Target: the antimutator GTP pyrophosphohydrolase MutT protein from Lymphocystivirus (the sequence may be one domain of it): MICDCCKFFIKKDSNKQLSLDYKQQKAGYVLMDSDQKTLVVKSASNKWGFPKGSVEEGETIKDCADRELMEETGIDAHCLPEDHKIVKCNNVIYFIVKNVDFNDFLPFNLCKIDVLGIGIVSISCLKSCDGSLVTSNIKQFLKKFLSTLI
Starting binder, a 66-residue miniprotein: QIYNYKEAKKGAAKMLGVSEEELEKKLKKVEINAENFMDFLEVVSSGSLEDPENREKWEEIKKIMQ

Modelled complex:
Amino acid sequence: MICDCCKFFIKKDSNKQLSLDYKQQKAGYVLMDSDQKTLVVKSASNKWGFPKGSVEEGETIKDCADRELMEETGIDAHCLPEDHKIVKCNNVIYFIVKNVDFNDFLPFNLCKIDVLGIGIVSISCLKSCDGSLVTSNIKQFLKKFLSTLI
Amino acid sequence: QIYNYKEAKKGAAKMLGVSEEELEKKLKKVEINAENFMDFLEVVSSGSLEDPENREKWEEIKKIMQ
């Protein structure tokens, strides 16, 4: 169970499971606030992970990350702090943005997002939670890049 | 490897002798390909063109930007 400082916004009507194309390049966001909380989304796999998706032909890696963030959370990347760090973890390129104020984006419009839910969760809870609740990608990311987030 | 995107763009603009605005136009061809994008970030962030391997990568990236 994630700690009581975590907030979850769950979509009541979820219809469709998405199949993954493991070979495709993906891009996404790791957003952090000043209180060591991060934004995660509940994918069709029913697991929590970072917002991300497959790069489409003709779009840049950044354009993909921006589009997926909007589709999955409704957050406009132009409203984020400018300073981005970049890492590649497996087939995903992540844009890491610190000092995000998640209150700027409340309330989430759950009717319009492509995921089952949104979570604002502490990094410590993600590290310690039941591994079945989270994607392997987020676990691998935390193993390699935790110091980047603190 | 962790890269700072804003600093990488500043570094690349200096290396090319162009404005950051002009650099943005040139980077699109690099930024649509993950391998080229990561190579760009690595070369510009390492900063040393005294390393022959970095010089070779930089020349390939410049060709892509043309």
């Amino acid at each position: 169970m994630i700690c009581d400082c975590c907030k979850f916004f769950i979509k009541k009507d979820s219809n469709k499971q998405l199949s993954l194309d493991y070979k495709q390049q993906k891009a996404g966001y790791v957003l952090m606030d000043s209180d060591q909380k991060t934004l995660v989304v509940k994918s069709a796999s029913n697991k929590w992970g970072f917002p991300k998706g497959s790069v489409e032909e003709g779009e840049t890696i950044k354009d993909c990350a921006d589009r997926e963030l909007m589709e999955e959370t409704g957050i406009d990347a132009h409203c984020l702090p400018e300073d981005h760090k970049i890492v590649k973890c497996n087939n995903v390129i992540y844009f890491i943005v610190k000092n995000v104020d998640f209150n700027d984006f409340l309330p989430f419009n759950l009717c319009k997002i492509d995921v089952l839910g949104i979570g604002i969760v502490s990094i410590s809870c993600l590290k310690s939670c039941d591994g079945s609740l989270v994607t392997s990608n987020i676990k691998q990311f935390l193993k390699k890049f935790l110091s980047t987030l603190i | 490897q962790i890269y700072n995107y804003k600093e990488a763009k500043k570094g690349a603009a200096k290396m090319l002798g162009v404005s950051e605005e002009e650099l943005e136009k040139k980077l699109k061809k690099v930024e649509i390909n993950a391998e080229n994008f990561m190579d760009f970030l690595e070369v510009v962030s390492s900063g040393s063109l005294e390393d022959p391997e970095n010089r070779e990568k930089w020349e390939e990236i410049k060709k892509i930007m043309q």

Structures and outcomes alike are computed, not measured: each verdict reflects how a structure prediction model rates the interface of that variant.

## Trial 1: Y3F

**Problem.** Tyr3 sits in the loop at the start of the binder. Should the Y3F variant bind the target worse than the running best, which is for now the starting design?

**Solution.** Yes, it is predicted to bind far worse, and the starting design stays in place. In that design, the backbone of the binder's Tyr3 hydrogen-bonds with the backbone of the target's Ile86. With Phe3, the model gives no confident placement, so there are no new contacts to compare. The mutation removes only a hydroxyl group, and the listed contact doesn't involve the side chain. A tentative inference is that the polar hydroxyl matters here, though the contacts don't show how.

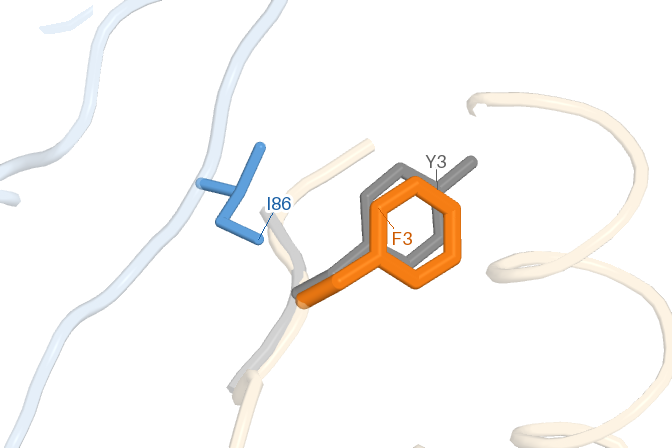
Close-up of Y3F, with the old side chain in gray, the new one in orange and the target's Ile86 in blue. The close-ups each come from a single predicted structure, whose polar contacts are dashed; the description keeps to bonds found in a majority of the models.

## Trial 2: I32K

**Problem.** Ile32 is in the binder's second helix. Is the I32K variant predicted to be the better binder here?

**Solution.** Yes, it is predicted to be better, and Lys32 is carried forward. The binder's Ile32 packs against the target's Thr60. Lys32 keeps that contact and adds one with the target's Gly58, in the same loop. This stretch of the target is polar, so a plausible inference is that a long, charged side chain suits it better than a greasy one. The target's Glu59 lies between the two contacted residues, but no salt bridge with it is modelled, so charge pairing shouldn't be assumed.

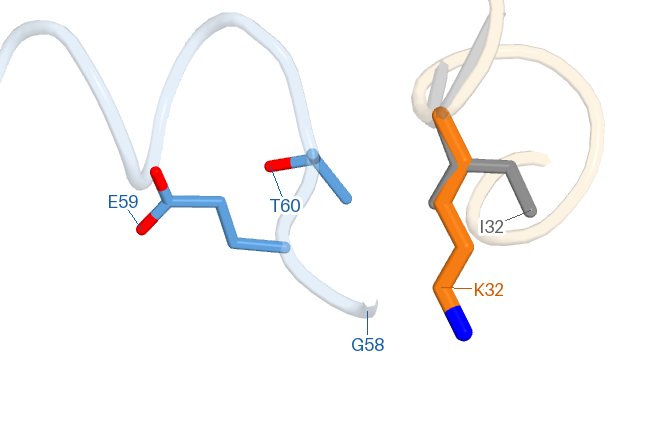
Close-up of I32K, with the target's Gly58, Glu59 and Thr60.

## Trial 3: F37Y

**Problem.** Phe37 is in the binder's third helix. Does the F37Y variant gain or lose affinity for the target?

**Solution.** It is predicted to lose affinity, so Phe37 stays. The binder's Phe37 packs against four nonpolar target residues: Ile61, Ile86, Ile93 and Phe95. Tyr37 keeps only Ile61 and Phe95. Elsewhere, the binder's Tyr5 loses its packing on the target's Phe95, while the binder's Ile2 picks up a contact with the target's Phe145. The likely reason is that Tyr brings a polar hydroxyl into a nonpolar patch, which this version of the binder accommodates poorly.

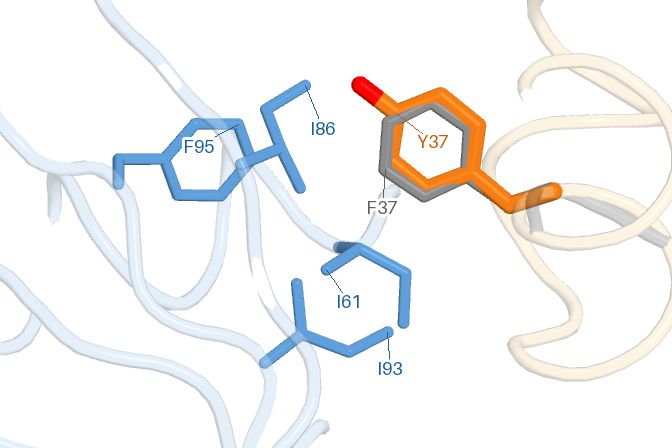
Close-up of F37Y, with the target's Ile61, Ile86, Ile93 and Phe95.

## Trial 4: I2Y, Y3E and Y5L

**Problem.** Three mutations arrive together: I2Y and Y3E in the opening loop, and Y5L at the start of the first helix. Suppose someone swapped in all three. Would that be an upgrade for binding?

**Solution.** No, it is predicted to be a large downgrade, and none of the three is kept. The binder's Ile2 packs on the target's Lys85, Val87 and Thr148. Tyr2 gives those up and turns to the target's Ile86, with packing and a backbone-to-backbone hydrogen bond. Glu3 loses the hydrogen bond that Tyr3 had with Ile86 and makes only marginal contact with the target's His84 and Ile86. The binder's Tyr5 packs on the target's Lys62, Ile86 and Phe95, and its backbone hydrogen-bonds with that of His84. Leu5 loses all the packing, though its backbone still hydrogen-bonds to His84. One gain appears: the side chain of the binder's Asn4 hydrogen-bonds to the backbone of the target's Glu82. Because the mutations came together, the loss can't be divided among them.

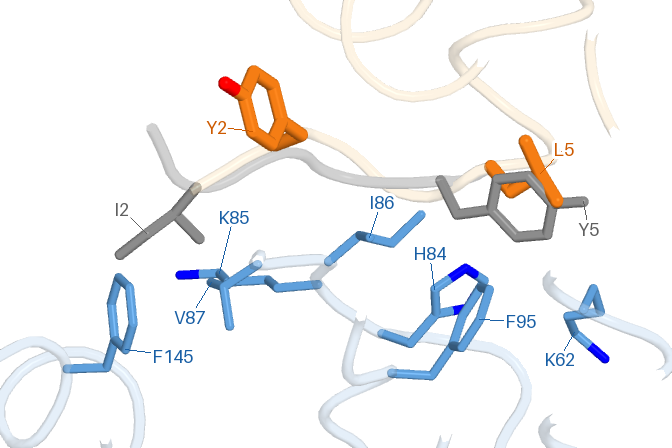
Close-up of Y5L and I2Y, with the target's Lys62, His84, Lys85, Ile86, Val87, Phe95 and Phe145.

## Trial 5: Y5I

**Problem.** Tyr5 opens the binder's first helix. Does Y5I, on its own, help or hurt?

**Solution.** It is predicted to hurt, and Tyr5 stays. Ile5 still packs on the target's Ile86 and now touches His84, but it loses the target's Lys62 and Phe95 along with the backbone hydrogen bond to His84. The binder's Phe37 also loses its packing on the target's Ile93 and Phe95. A reasonable inference is that Ile, smaller than Tyr and with no polar group, makes up for neither the lost reach nor the lost hydrogen bond.

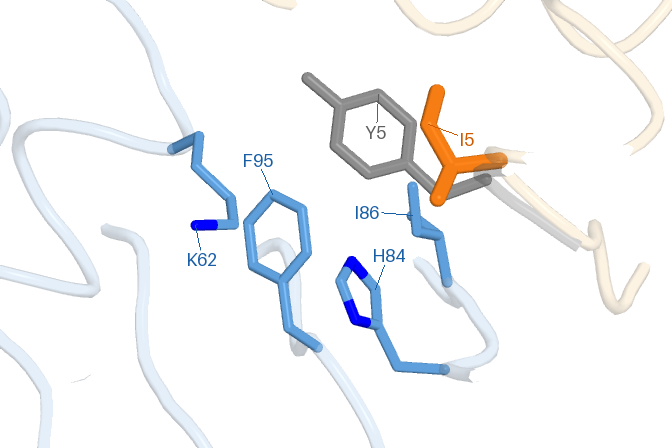
Close-up of Y5I, with the target's Lys62, His84, Ile86 and Phe95.

## Trial 6: A12G

**Problem.** Ala12 lies in the binder's first helix. Should the A12G variant bind the target worse than the running best?

**Solution.** No, it is predicted to bind better, and Gly12 is carried forward. Neither Ala12 nor Gly12 has a steady contact with the target. The only recorded change is a loss, as the binder's Phe37 no longer packs on the target's Ile93. The contacts therefore don't explain the gain. Gly usually makes a helix more flexible, so this result is best treated as particular to this design.

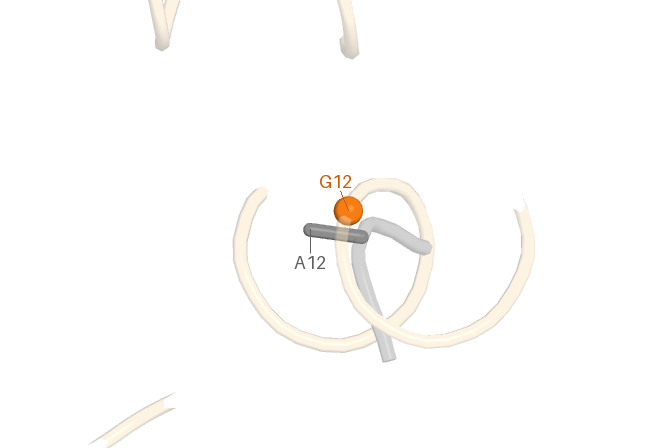
Close-up of A12G, where no target residue is close enough to be drawn.

## Trial 7: K62E

**Problem.** The binder's Lys62, not to be confused with the target's own Lys62, is in its fourth helix. Is the K62E variant predicted to be the better binder here?

**Solution.** No, it is predicted to be comparable, and the binder keeps Lys62. The mutation reverses a charge, but neither side chain has a steady contact with the target. The likely reason for the small effect is simply that the position lies away from the interface.

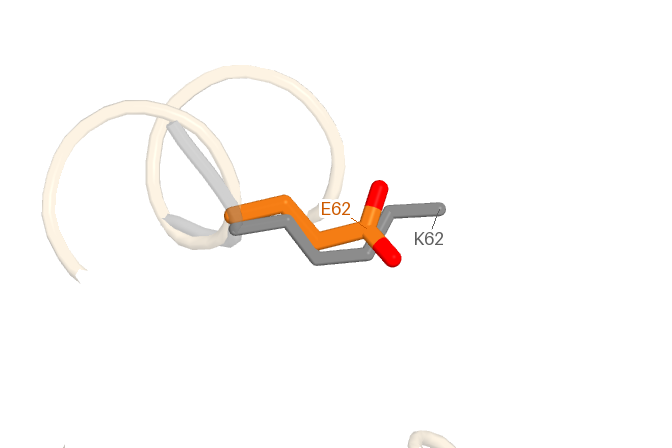
Close-up of the binder's K62E, where no target residue is close enough to be drawn.

## Trial 8: L27I

**Problem.** Leu27 is in the binder's second helix. Does the L27I variant gain or lose affinity for the target?

**Solution.** Neither: affinity is predicted to be about unchanged, and Leu27 stays. Neither residue has a steady contact with the target. Leu and Ile are also both nonpolar and equal in size, so a near-neutral result is unsurprising.

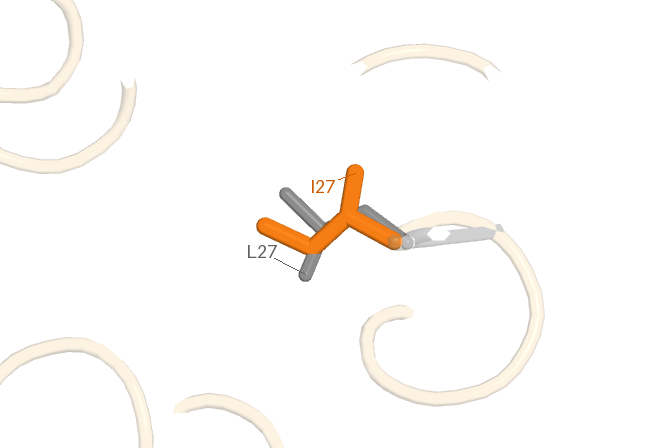
Close-up of L27I, where no target residue is close enough to be drawn.

## Trial 9: F37Y

**Problem.** The mutation from Trial 3 returns, now in a binder that carries Lys32 and Gly12. Suppose someone swapped in F37Y. Would that be an upgrade for binding?

**Solution.** No, it is again predicted to be a downgrade, and Phe37 stays. In this background, Phe37 packs on the target's Ile61, Ile86 and Phe95, and Tyr37 loses Ile86. The binder's Tyr5 lets go of the target's Lys62 and Phe95, and its Asn4 loses a hydrogen bond to the target's Asp83. The binder's Lys6 gains packing on Asp83. The earlier inference still fits: the added hydroxyl is poorly accommodated in this nonpolar patch while the rest of the binder stays as it is.

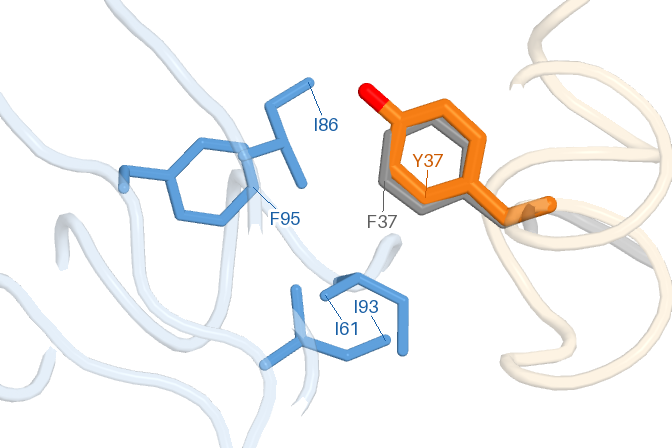
Close-up of F37Y, with the target's Ile61, Ile86, Ile93 and Phe95.

## Trial 10: Y3A

**Problem.** Tyr3, in the opening loop, is cut back to a very small residue. Does Y3A help or hurt?

**Solution.** It is predicted to hurt badly, and Tyr3 stays. Ala3 keeps the backbone hydrogen bond with the target's Ile86, so that bond alone doesn't secure the interface. The one recorded loss is next door, where the binder's Tyr5 no longer packs on the target's Phe95. The inference is that the Tyr3 side chain itself matters, since Ala has neither its bulk nor its hydroxyl.

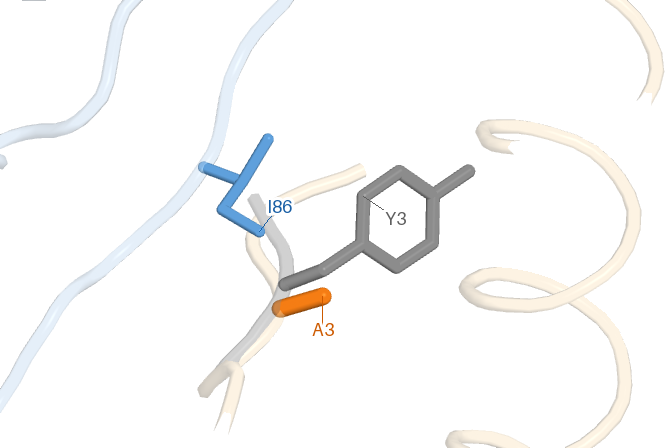
Close-up of Y3A, with the target's Ile86.

## Trial 11: A34V

**Problem.** Ala34 is in the binder's third helix. Should the A34V variant bind the target worse than the running best?

**Solution.** Yes, it is predicted to bind far worse, and Ala34 stays. Ala34 packs on the target's Gln25. Val34 keeps that contact and adds the target's Ile93, so the position itself touches more than before. Meanwhile, the binder's Met38 loses its packing on the target's Lys88. A likely explanation is that Val is too bulky for this spot and disturbs its surroundings. An added contact does not guarantee a better interface.

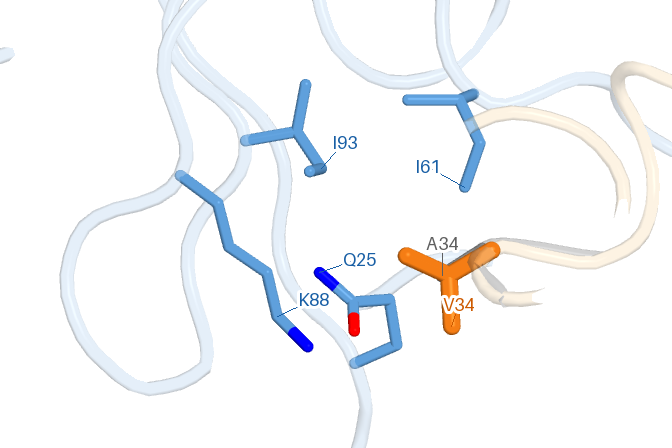
Close-up of A34V, with the target's Gln25, Ile61, Lys88 and Ile93.

## Trial 12: K32E

**Problem.** Lys32, in the second helix, has its charge reversed. Is the K32E variant predicted to be the better binder here?

**Solution.** No, it is predicted to be comparable, and Lys32 stays. Glu32 packs on the same two target residues as Lys32, Gly58 and Thr60. Since opposite charges do about equally well, the inference is that a long, polar side chain matters more here than the sign of its charge.

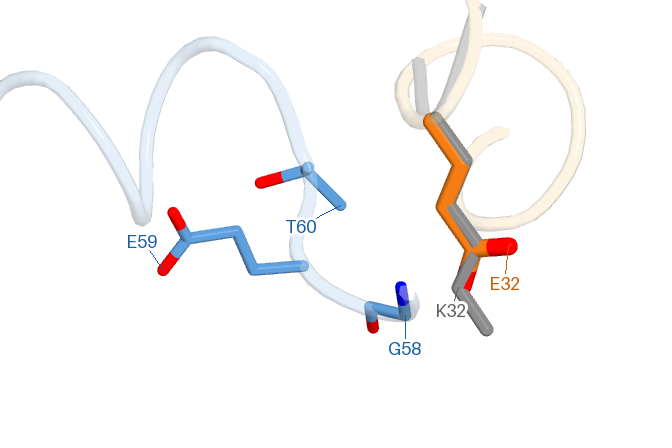
Close-up of K32E, with the target's Gly58, Glu59 and Thr60.

## Trial 13: Y5S, L27I and F37Y

**Problem.** Three mutations arrive together: Y5S in the first helix, L27I in the second and F37Y in the third. Does this variant gain or lose affinity for the target?

**Solution.** It is predicted to gain affinity, and all three mutations are carried forward. The binder's Tyr5 packs on the target's Lys62, His84, Ile86 and Phe95. Ser5 keeps only the His84 packing, but it also keeps the backbone-to-backbone hydrogen bond there, and its side chain adds hydrogen bonds to both the backbone and the side chain of His84. Tyr37 this time holds all three of Phe37's contacts: the target's Ile61, Ile86 and Phe95. Position 27 still has no steady contact. Nearby, the binder's Tyr3 gains packing on Ile86 and its Lys6 on Asp83, while Asn4 loses its hydrogen bond to Asp83.

Alone, L27I was predicted to be neutral and F37Y worse, while Y5S has not been tried by itself. The gain therefore belongs to the combination. One plausible contribution is that small, polar Ser suits polar His84.

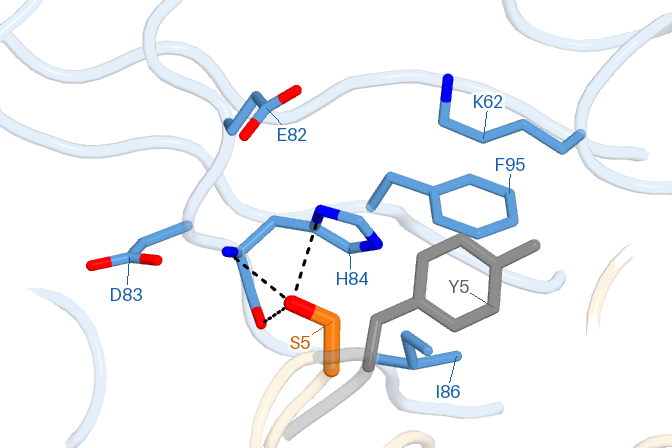
Close-up of Y5S, with the target's Lys62, Glu82, Asp83, His84, Ile86 and Phe95.

## Trial 14: K6R

**Problem.** Lys6 is in the binder's first helix. Suppose someone swapped in K6R. Would that be an upgrade for binding?

**Solution.** No, it is predicted to be more of a wash, and Lys6 stays. Lys6 packs on the target's Asp83, whereas Arg6 has only a slight contact with it. The neighboring Ser5 also loses its hydrogen bond to the side chain of the target's His84. Both residues are positively charged, which may be why either is tolerated beside a negative Asp.

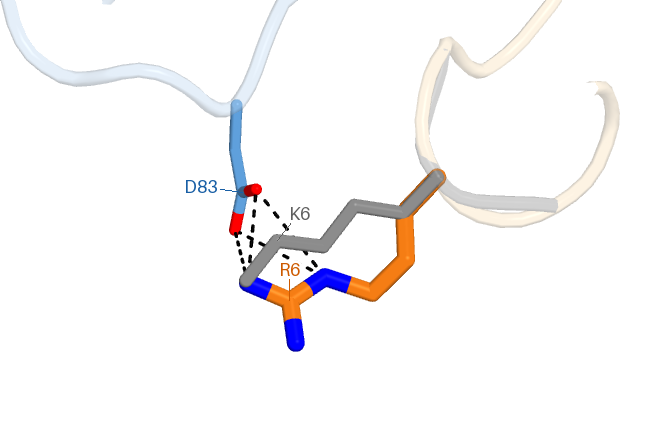
Close-up of K6R, with the target's Asp83.

## Trial 15: L41E

**Problem.** Leu41 is in the binder's third helix. Does L41E help or hurt?

**Solution.** It is predicted to hurt badly, and Leu41 stays. Leu41 packs on the target's Ile86, one nonpolar side chain against another. With Glu41, the model gives no confident placement, so no new contacts can be read. The likely reason is that a charged group is a poor replacement for a nonpolar one at this spot.

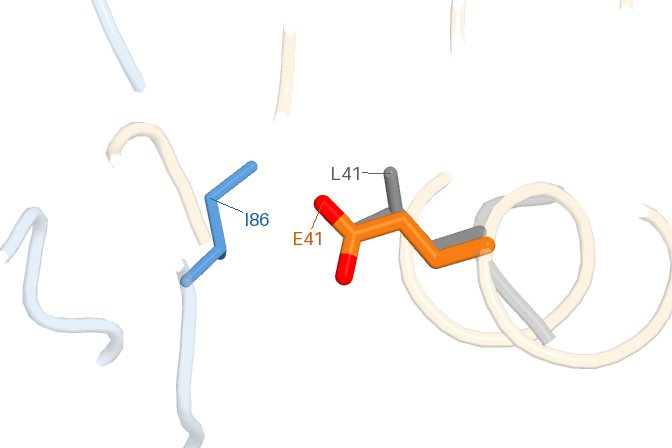
Close-up of L41E, with the variant laid onto the earlier design's pose and the target's Ile86 drawn.

## Trial 16: L41K

**Problem.** The same position now receives the opposite charge. Should the L41K variant bind the target worse than the running best?

**Solution.** Yes, it is predicted to bind far worse, and Leu41 stays. Again the packing on the target's Ile86 has no confident replacement. Negative and positive side chains both fail in the predictions, so the inference is that charge itself, not its sign, is the problem here.

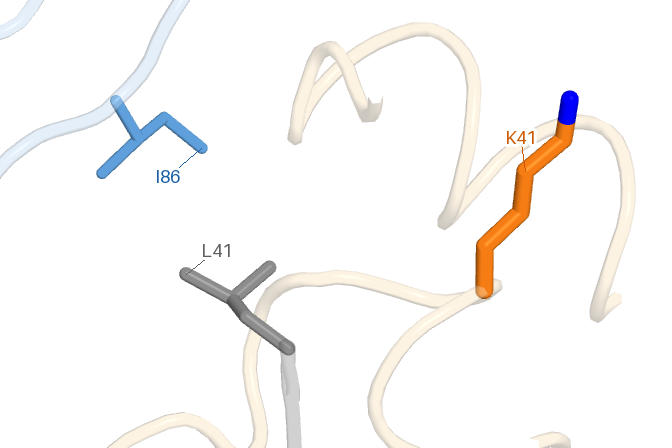
Close-up of L41K, with the variant laid onto the earlier design's pose and the target's Ile86 drawn.

## The resulting design

The best design overall is the one from Trial 13. It differs from the start by Y5S, A12G, L27I, I32K and F37Y. It is predicted to bind far better than the starting design, with a confidently modelled interface.

Best design: QIYNSKEAKKGGAKMLGVSEEELEKKIKKVEKNAENYMDFLEVVSSGSLEDPENREKWEEIKKIMQ

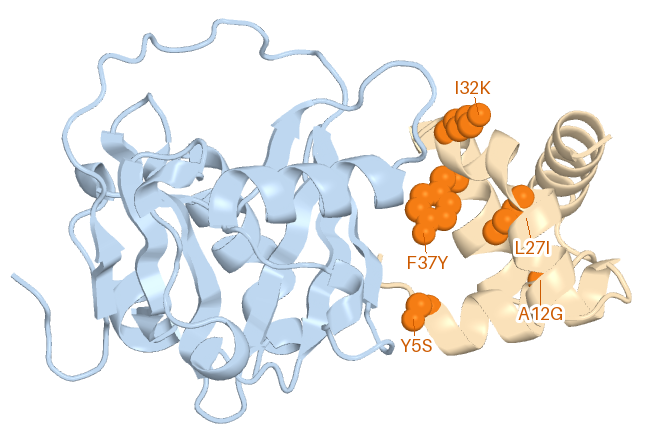
The whole final complex, with the target in pale blue, the binder in pale orange and the side chains that differ from the start as orange spheres.

## What this target wants from a binder

The predictions favor a binder that lines the target's strand residues Ile86 and Phe95, and nearby Ile61, with nonpolar and aromatic side chains, and keeps polar ones for the loops around them. Position 41 calls for a nonpolar residue such as Leu against Ile86, and either charge there is to be avoided. Position 37 calls for an aromatic: Phe is favored while Tyr5 is present, and Tyr does well only in the combination with Ser5 and Ile27.

Tyr3 is best left alone. Phe and Ala were each predicted to be far worse, as was Glu in a group of three. At position 5, next to His84, Ser is favored as part of its winning combination, while Ile is predicted to be worse than Tyr. Position 6 accepts either Lys or Arg beside Asp83.

Near Gly58 and Thr60, position 32 favors a long, charged side chain of either sign over Ile. Position 34, against Gln25, should stay as small as Ala, because Val is predicted to be costly. Ile2, Glu31 and Met38 also touch the target in the best design, but Ile2 was changed only within a group and the other two never, so their needs remain open.

Away from the interface, positions 27 and 62 tolerate the changes tried. Gly12 is favored for reasons the contacts don't reveal, so it is a weaker guide for other binders.